# Side-chain replacements in a minibinder against Immunity protein 42

The target was Immunity protein 42 from Pseudomonadota, possibly a single domain of it.

Target sequence: MRNIGFSGGSSTKELGTVNDVVLFFECLKLFVEQKYPEQNWHLLTDRLYKRYLRQEEIEDAKAQMEQVRQLFMNLPSSSVEWGTVSLANVEESRLDLSFPMLSDVFFRYFDAFSYCIESAKVNYEEFKSYPDYKYEPVKIVITDMPLYMEDQYRSLEQYDALSPDDPPFWLR

Starting minibinder: MALKEFMKRLRDKYRDNVEDVDFGDDEEGDRIFDEIISEAKDILEELLEESDDPIEREMIIDFFHGFVRVVERKKNR

A model of the two together, with the target as the first chain:
């Protein structure tokens, strides 16, 4: 299994294995999206999960991720049937399921996301006036050295071109 | 804050030493690039000595790498 992280601006923060990252988003869908279906979670469940966050989307995505964290603070980790959640593989997982609350199990994800949001904001505000600046959005990336280099050559248009049925590039 | 001072120092360096430079596609262009990055790294080390906050220090280092990429894009135009 390859290692996955969030990137944003000039920063990359590691999260864990592919299965761990998929599990985070499955918990998000199960415990947040399904509970609050009248709210549009597309910024997290599609833009972040599969594509990238546009600069104008990052404040709203930050607010939604804080909602997720707050909801996970009230969910005991023992209430999740880890063996029945899709793609759960305990032997390859880097999650510490002994943490009492789900927000604690996934604390690295919330910290990494906040960091990458801030990095993207700072980089955009400072470098946007530079003639050769190229926007570096918040997205999910492969962090393993050989695959990391291949992942870095993808353009934002390639992310936008993914169909609803295509898996994220980091899941392949 | 050390991060804001670092960003200002690199902004000034880009204006003064990068913006109007015509890098060659040769050893001289590589030498000019290396000198610019080395000088930016000296500024980085100075500002890291002035910061005790681990998060701020990490962001300063990350921003330095962002600056390197901007200069690389300029060099390769």
């Amino acid at each position: 299994m390859r290692n996955i992280g969030f990137s944003g601006g000039s920063s990359t923060k590691e999260l864990g294995t592919v299965n761990d990252v998929v599990l985070f988003f499955e918990c998000l869908k199960l415990f947040v999206e399904q509970k609050y279906p009248e709210q549009n979670w597309h910024l997290l469940t599609d833009r972040l999960y599969k594509r990238y966050l546009r600069q104008e989307e990052i404040e709203d995505a930050k607010a939604q991720m804080e909602q997720v964290r707050q909801l996970f603070m009230n969910l005991p980790s023992s209430s999740v049937e880890w063996g029945t959640v899709s793609l759960a593989n305990v032997e390859e997982s880097r999650l510490d399921l002994s943490f009492p609350m789900l927000s604690d199990v996934f604390f690295r994800y919330f910290d990494a996301f906040s960091y990458c949001i801030e990095s993207a904001k700072v980089n955009y505000e400072e470098f946007k006036s530079y003639p050769d600046y190229k926007y570096e959005p918040v997205k999910i990336v492969i962090t393993d050295m050989p695959l990391y280099m291949e992942d870095q050559y993808r353009s934002l248009e390639q992310y936008d071109a993914l169909s609803p049925d295509d898996p994220p590039f980091w899941l392949r | 804050m050390a991060l804001k001072e670092f960003m200002k120092r690199l902004r000034d360096k880009y204006r003064d030493n990068v913006e109007d430079v015509d890098f060659g596609d040769d050893e001289e262009g590589d030498r000019i690039f290396d000198e610019i990055i080395s000088e930016a790294k000296d500024i980085l080390e100075e500002l890291l000595e002035e910061s005790d906050d681990p998060i701020e220090r990490e962001m300063i280092i990350d921003f330095f790498h962002g600056f390197v990429r901007v200069v690389e894009r300029k060099k390769n135009r």

Nothing here was measured in the lab: all structures and binding effects are computational predictions.

## Helix 3 and its neighbors

With F63R, predicted binding was much weaker. F63, in the binder's third helix, had rested against target E126 and F127, and the arginine variant could not be placed reliably on the target. Despite the nearby glutamate, a flexible, charged side chain was probably a poor substitute for a nonpolar ring.

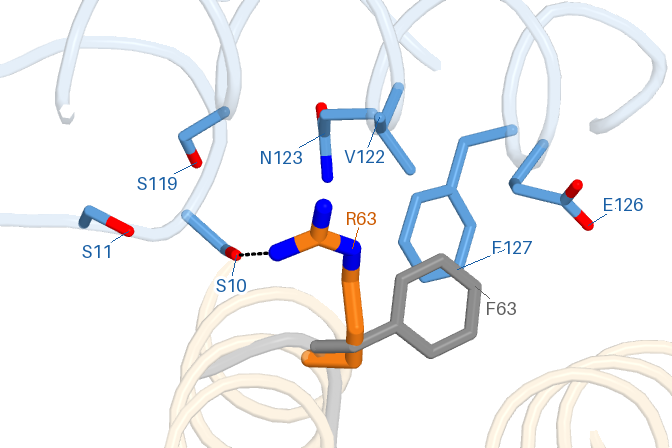
F63R, with the old side chain in gray, the new one in orange and target residues, including V122, E126 and F127, in blue. Throughout, dashed lines are the polar contacts of just the one model drawn; the discussion ignores those that don't recur across predictions.

R73Q was expected to reduce affinity. Farther along helix 3, R73 had lain against target K134 and formed a salt bridge with E136. Glutamine kept the first contact but lost the bridge, and binder R69 lost its own bridge to E136, suggesting that the two arginines worked together.

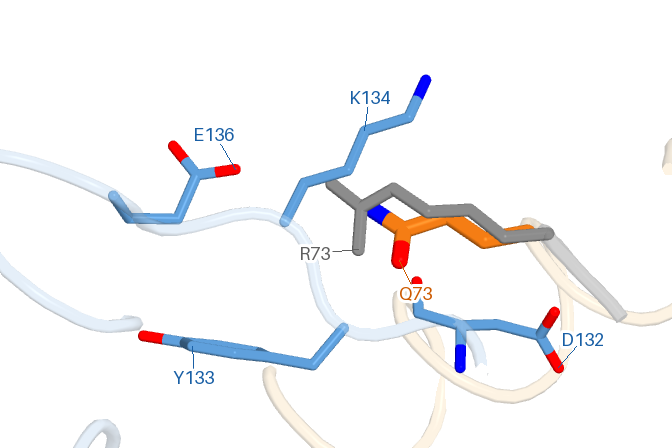
R73Q near target D132, K134 and E136.

The calculation strongly disfavored F63W. No dependable binding mode emerged to replace the phenylalanine's contacts with target E126 and F127. Tryptophan is also aromatic, so its extra bulk was the likelier problem.

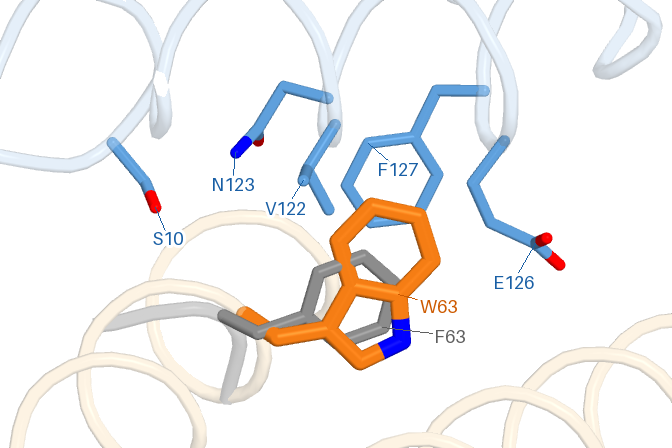
F63W laid onto the earlier design's pose, near target N123, E126 and F127.

Y14I/E58Y/G66N was expected to be a far weaker binder. In helix 1, Y14 had touched target Y130 and P131 and hydrogen-bonded to D132. In helix 3, E58 had paired with target K13 and leaned on Y115, while G66 just grazed S10, N123 and F127. Lost polar contacts or crowding at the glycine could explain the uncertain complex, but the three replacements could not be separated.

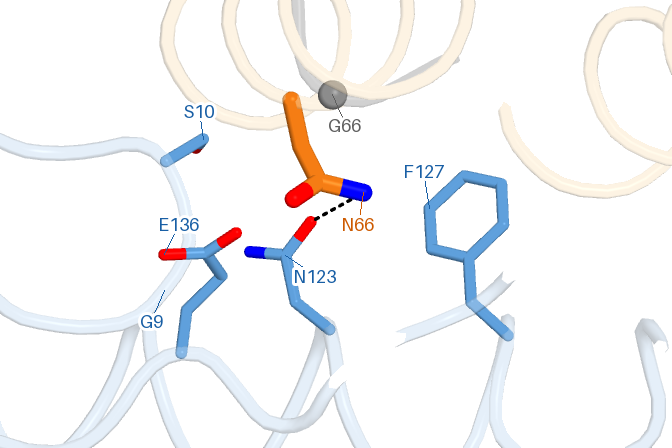
G66N near target S10, N123 and F127.

Predicted affinity fell sharply with D62A. This helix 3 aspartate had hydrogen-bonded to target S11 and Y115 and made a backbone hydrogen bond with S10. Alanine has no side-chain oxygens to accept hydrogen bonds, which may be why the variant found no settled position.

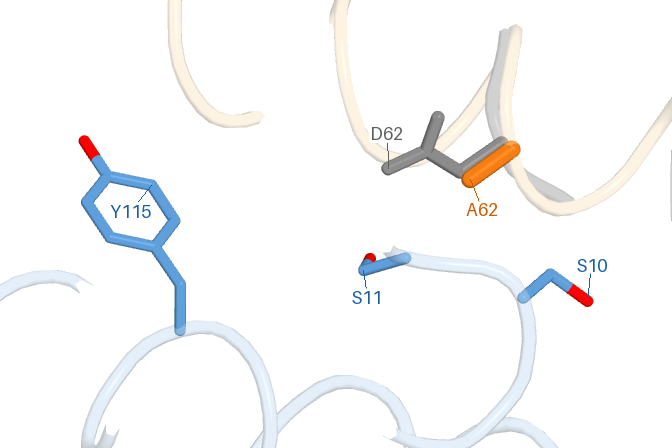
D62A beside target S10, S11 and Y115.

For Y14I/R69K/R73W, predicted binding was also much weaker, and the binder's placement was unreliable. The variant removed the tyrosine that reached target D132 and both arginines that bridged to E136. Lysine preserved one positive charge but lacks arginine's broad hydrogen-bonding group, though no single replacement could be blamed.

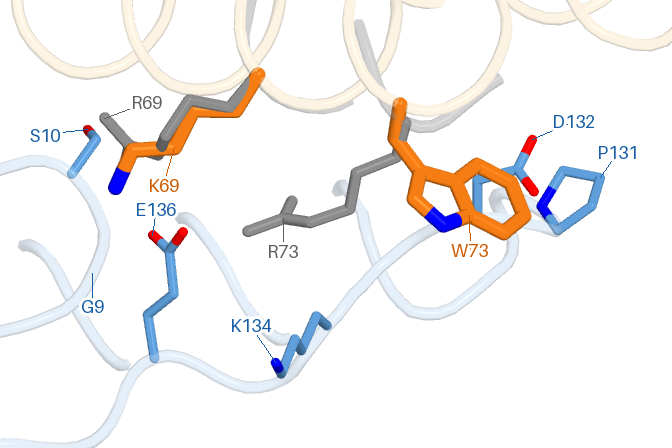
R73W and R69K laid onto the earlier design's pose, near target S10, K134 and E136.

D62G was heavily disfavored by the calculation, which gave no trustworthy complex. Glycine can loosen a helix, but helix-friendly alanine had fared badly too. The simpler inference was that the aspartate's hydrogen bonds to target S11 and Y115 mattered.

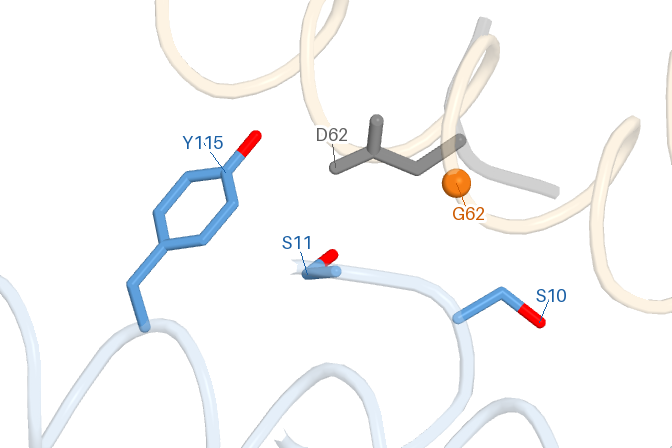
D62G beside target S10, S11 and Y115.

R11A/F67A/K74P was expected to reduce affinity greatly. Binder R11 had formed a salt bridge with target E126, F67 had brushed F127, and K74 had lain against D132. The variant lost two positive charges and a ring and put a proline into helix 3, any of which might have left its docking so uncertain.

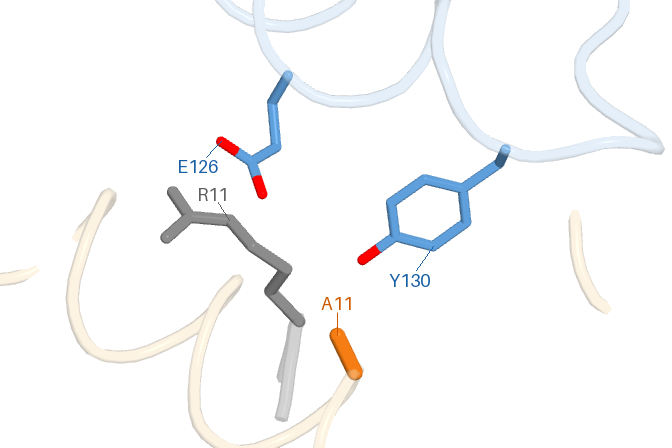
R11A laid onto the earlier design's pose, near target E126 and Y130.

## Around target V122, F127 and Y130

Predicted affinity increased with F67Y. Where the helix 3 phenylalanine had only skimmed target F127, tyrosine settled against both F127 and Y130, and binder F63 gained contact with V122. The added hydroxyl made no identified hydrogen bond, so better seating of the rings was the likely benefit. This variant became the working design.

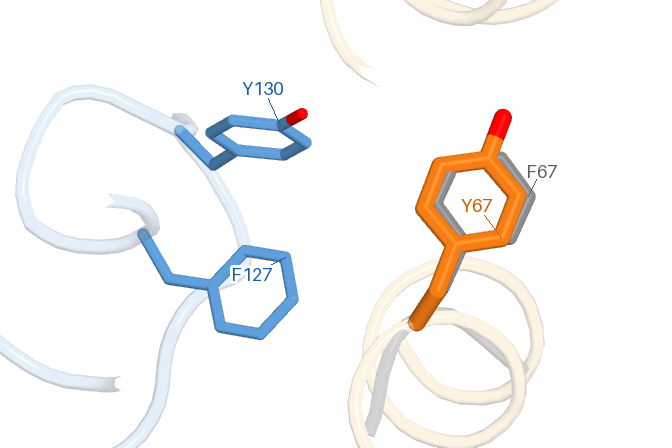
F67Y beside target F127 and Y130.

Y14H/F63V/Y67W left predicted binding about the same. H14 kept target Y130 but lost P131 and D132, V63 kept only F127, and W67 reached the same two rings as Y67. Elsewhere, binder R11 gained contact with target Y130, M59 with V122, and D62 added a hydrogen bond to S10. Binder M7 let go of V122, and E58 of K13 and Y115.

Gains and losses apparently balanced, so position 63 could accept a smaller nonpolar residue, at least in this company. The working design stayed as it was.

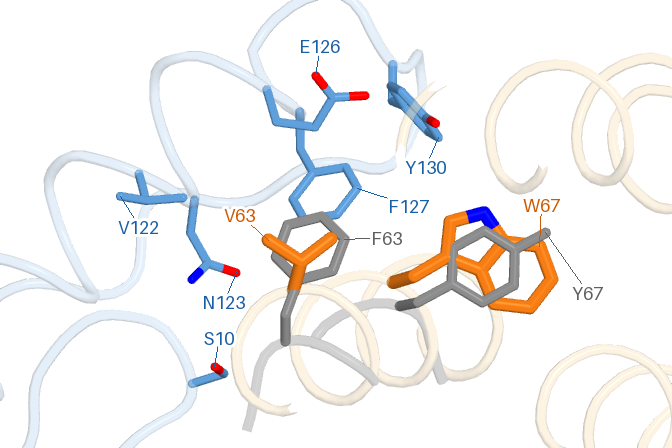
F63V and Y67W near target V122, E126, F127 and Y130.

M7A was expected to enhance affinity. The helix 1 methionine had touched target V122 and E126, whereas alanine touched only E126, and binder V70 gained contact with Y133. A small, helix-favoring residue may have let the binder settle more comfortably. M7A joined F67Y in the working design.

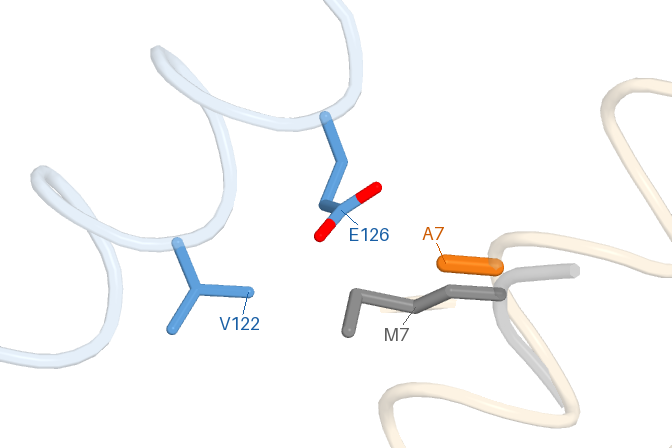
M7A near target V122 and E126.

## Helix 1 and the C-terminal end of the binder

With D16E, predicted affinity decreased steeply and the complex became ill-defined. D16, in helix 1, had made no steady contact with the target, and glutamate has the same charge. The contacts did not explain this result.

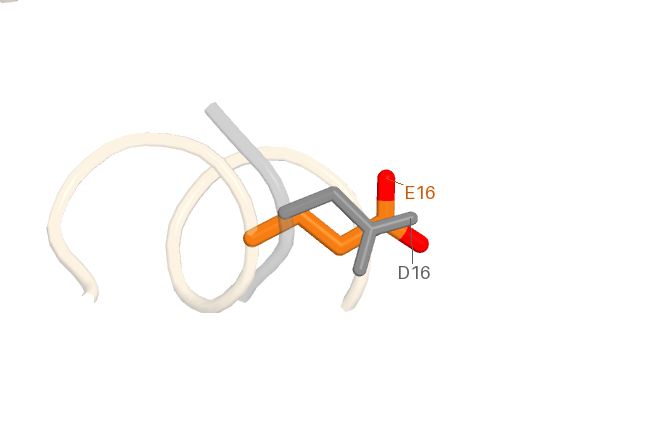
D16E, with no target residue close enough to be drawn.

L10N/R69Y/R73H was expected to be a much weaker binder. L10 in helix 1 had made only glancing contact with target Y130, while both arginines had bridged to E136. Losing those charges plausibly contributed to the lack of a clear binding mode, although a polar asparagine could also have disturbed the binder's own packing.

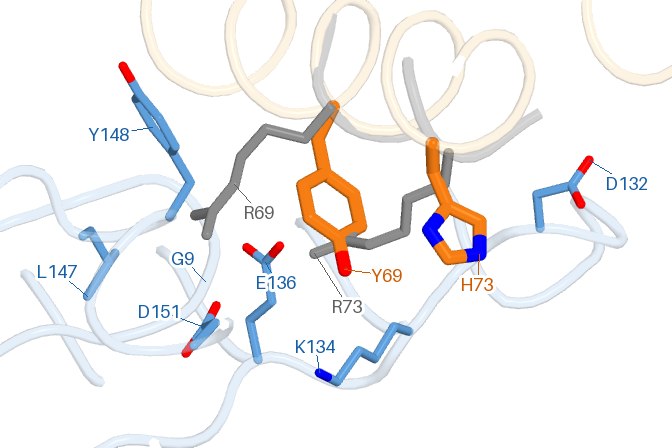
R69Y and R73H laid onto the earlier design's pose, near target D132, K134 and E136.

The calculation strongly disfavored L3T/R73A/R77K. In helix 1, L3 had sat against target V122, which threonine hardly reached. A73 gave up target K134 and the E136 bridge for a faint touch on D132, and binder V70 lost Y133. At the tail, K77 kept the salt bridge to target D132, so suspicion fell more on the other two replacements, though neither was isolated.

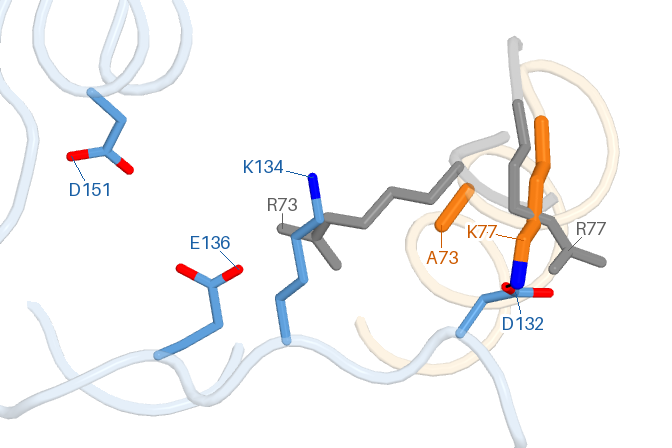
R73A and R77K near target D132, K134 and E136.

D12E made no appreciable difference to predicted affinity. Neither side chain at this helix 1 position made steady contact with the target, and the replacement was not kept.

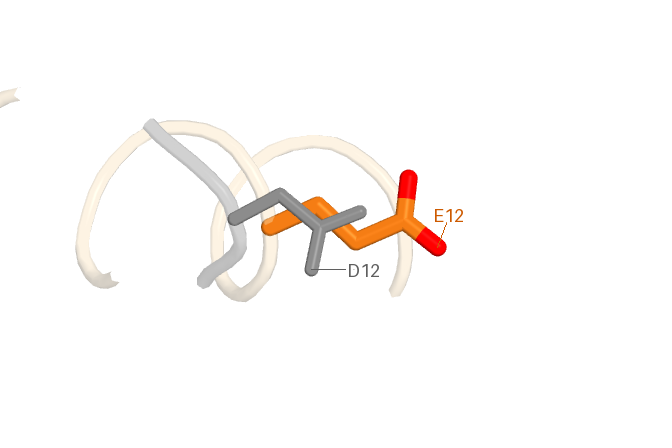
D12E, with no target residue near enough to be shown.

For D16E/I60M/V70I, predicted binding was stronger. In helix 3, I70 retained valine's contacts with target F127, Y130 and Y133 and added D132, while binder D62 lost some nonpolar contact with Y115. Positions 16 and 60 had no steady target contact before or after.

Isoleucine's extra carbon may have filled the site better, but V70I was never tried alone. Since D16E by itself had been strongly disfavored, its effect either depended on context or was unreliably predicted. All three replacements entered the working design.

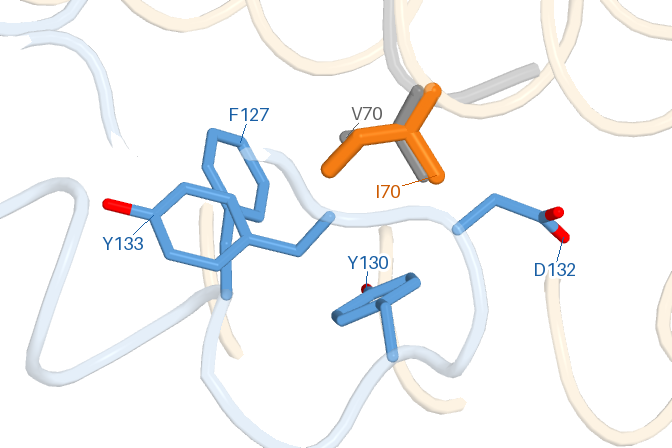
V70I among target F127, Y130, D132 and Y133.

R77E was expected to reduce affinity drastically. The binder's terminal arginine had formed a salt bridge with target D132, and the variant had no convincing placement. Reversing the charge probably turned attraction into repulsion, consistent with lysine having preserved the bridge earlier.

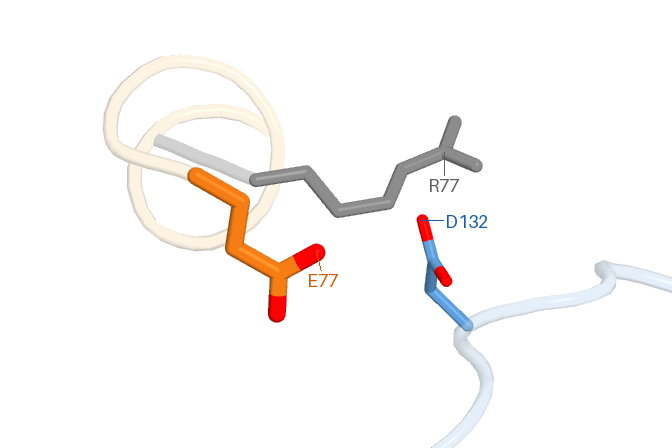
R77E beside target D132.

## The interface as a whole

The best design carried M7A/D16E/I60M/F67Y/V70I. It was expected to be a far stronger binder than the starting design, and its interface was predicted with confidence.

Final sequence: MALKEFAKRLRDKYRENVEDVDFGDDEEGDRIFDEIISEAKDILEELLEESDDPIEREMMIDFFHGYVRIVERKKNR

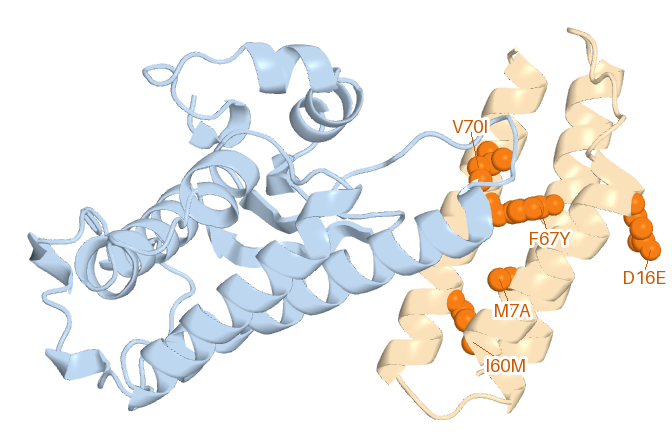
The whole final complex, with the target in pale blue, the binder in pale orange and the side chains that differ from the start as orange spheres.

The predictions favored a well-fitted, largely nonpolar surface over target V122, F127, Y130 and Y133. That meant phenylalanine at binder position 63, tyrosine at 67 and, with less certainty, isoleucine at 70. Arginine and tryptophan were best avoided at 63, and alanine was preferred to methionine at 7. Binder L3, Y14 and M59 added contacts with target V122, Y130 and Y115 respectively, though none was tested alone.

Around that surface, the predictions favored matched polar partners: aspartate at binder 62 for target S10, S11 and Y115, arginine at 73 alongside R69 for E136, and a positive residue at 77 for D132. Binder R11 and E58 supplied further salt bridges, to target E126 and K13, but were only ever replaced in combinations. The clearest changes to avoid were stripping the carboxylate from position 62, neutralizing position 73 and placing an acid at 77.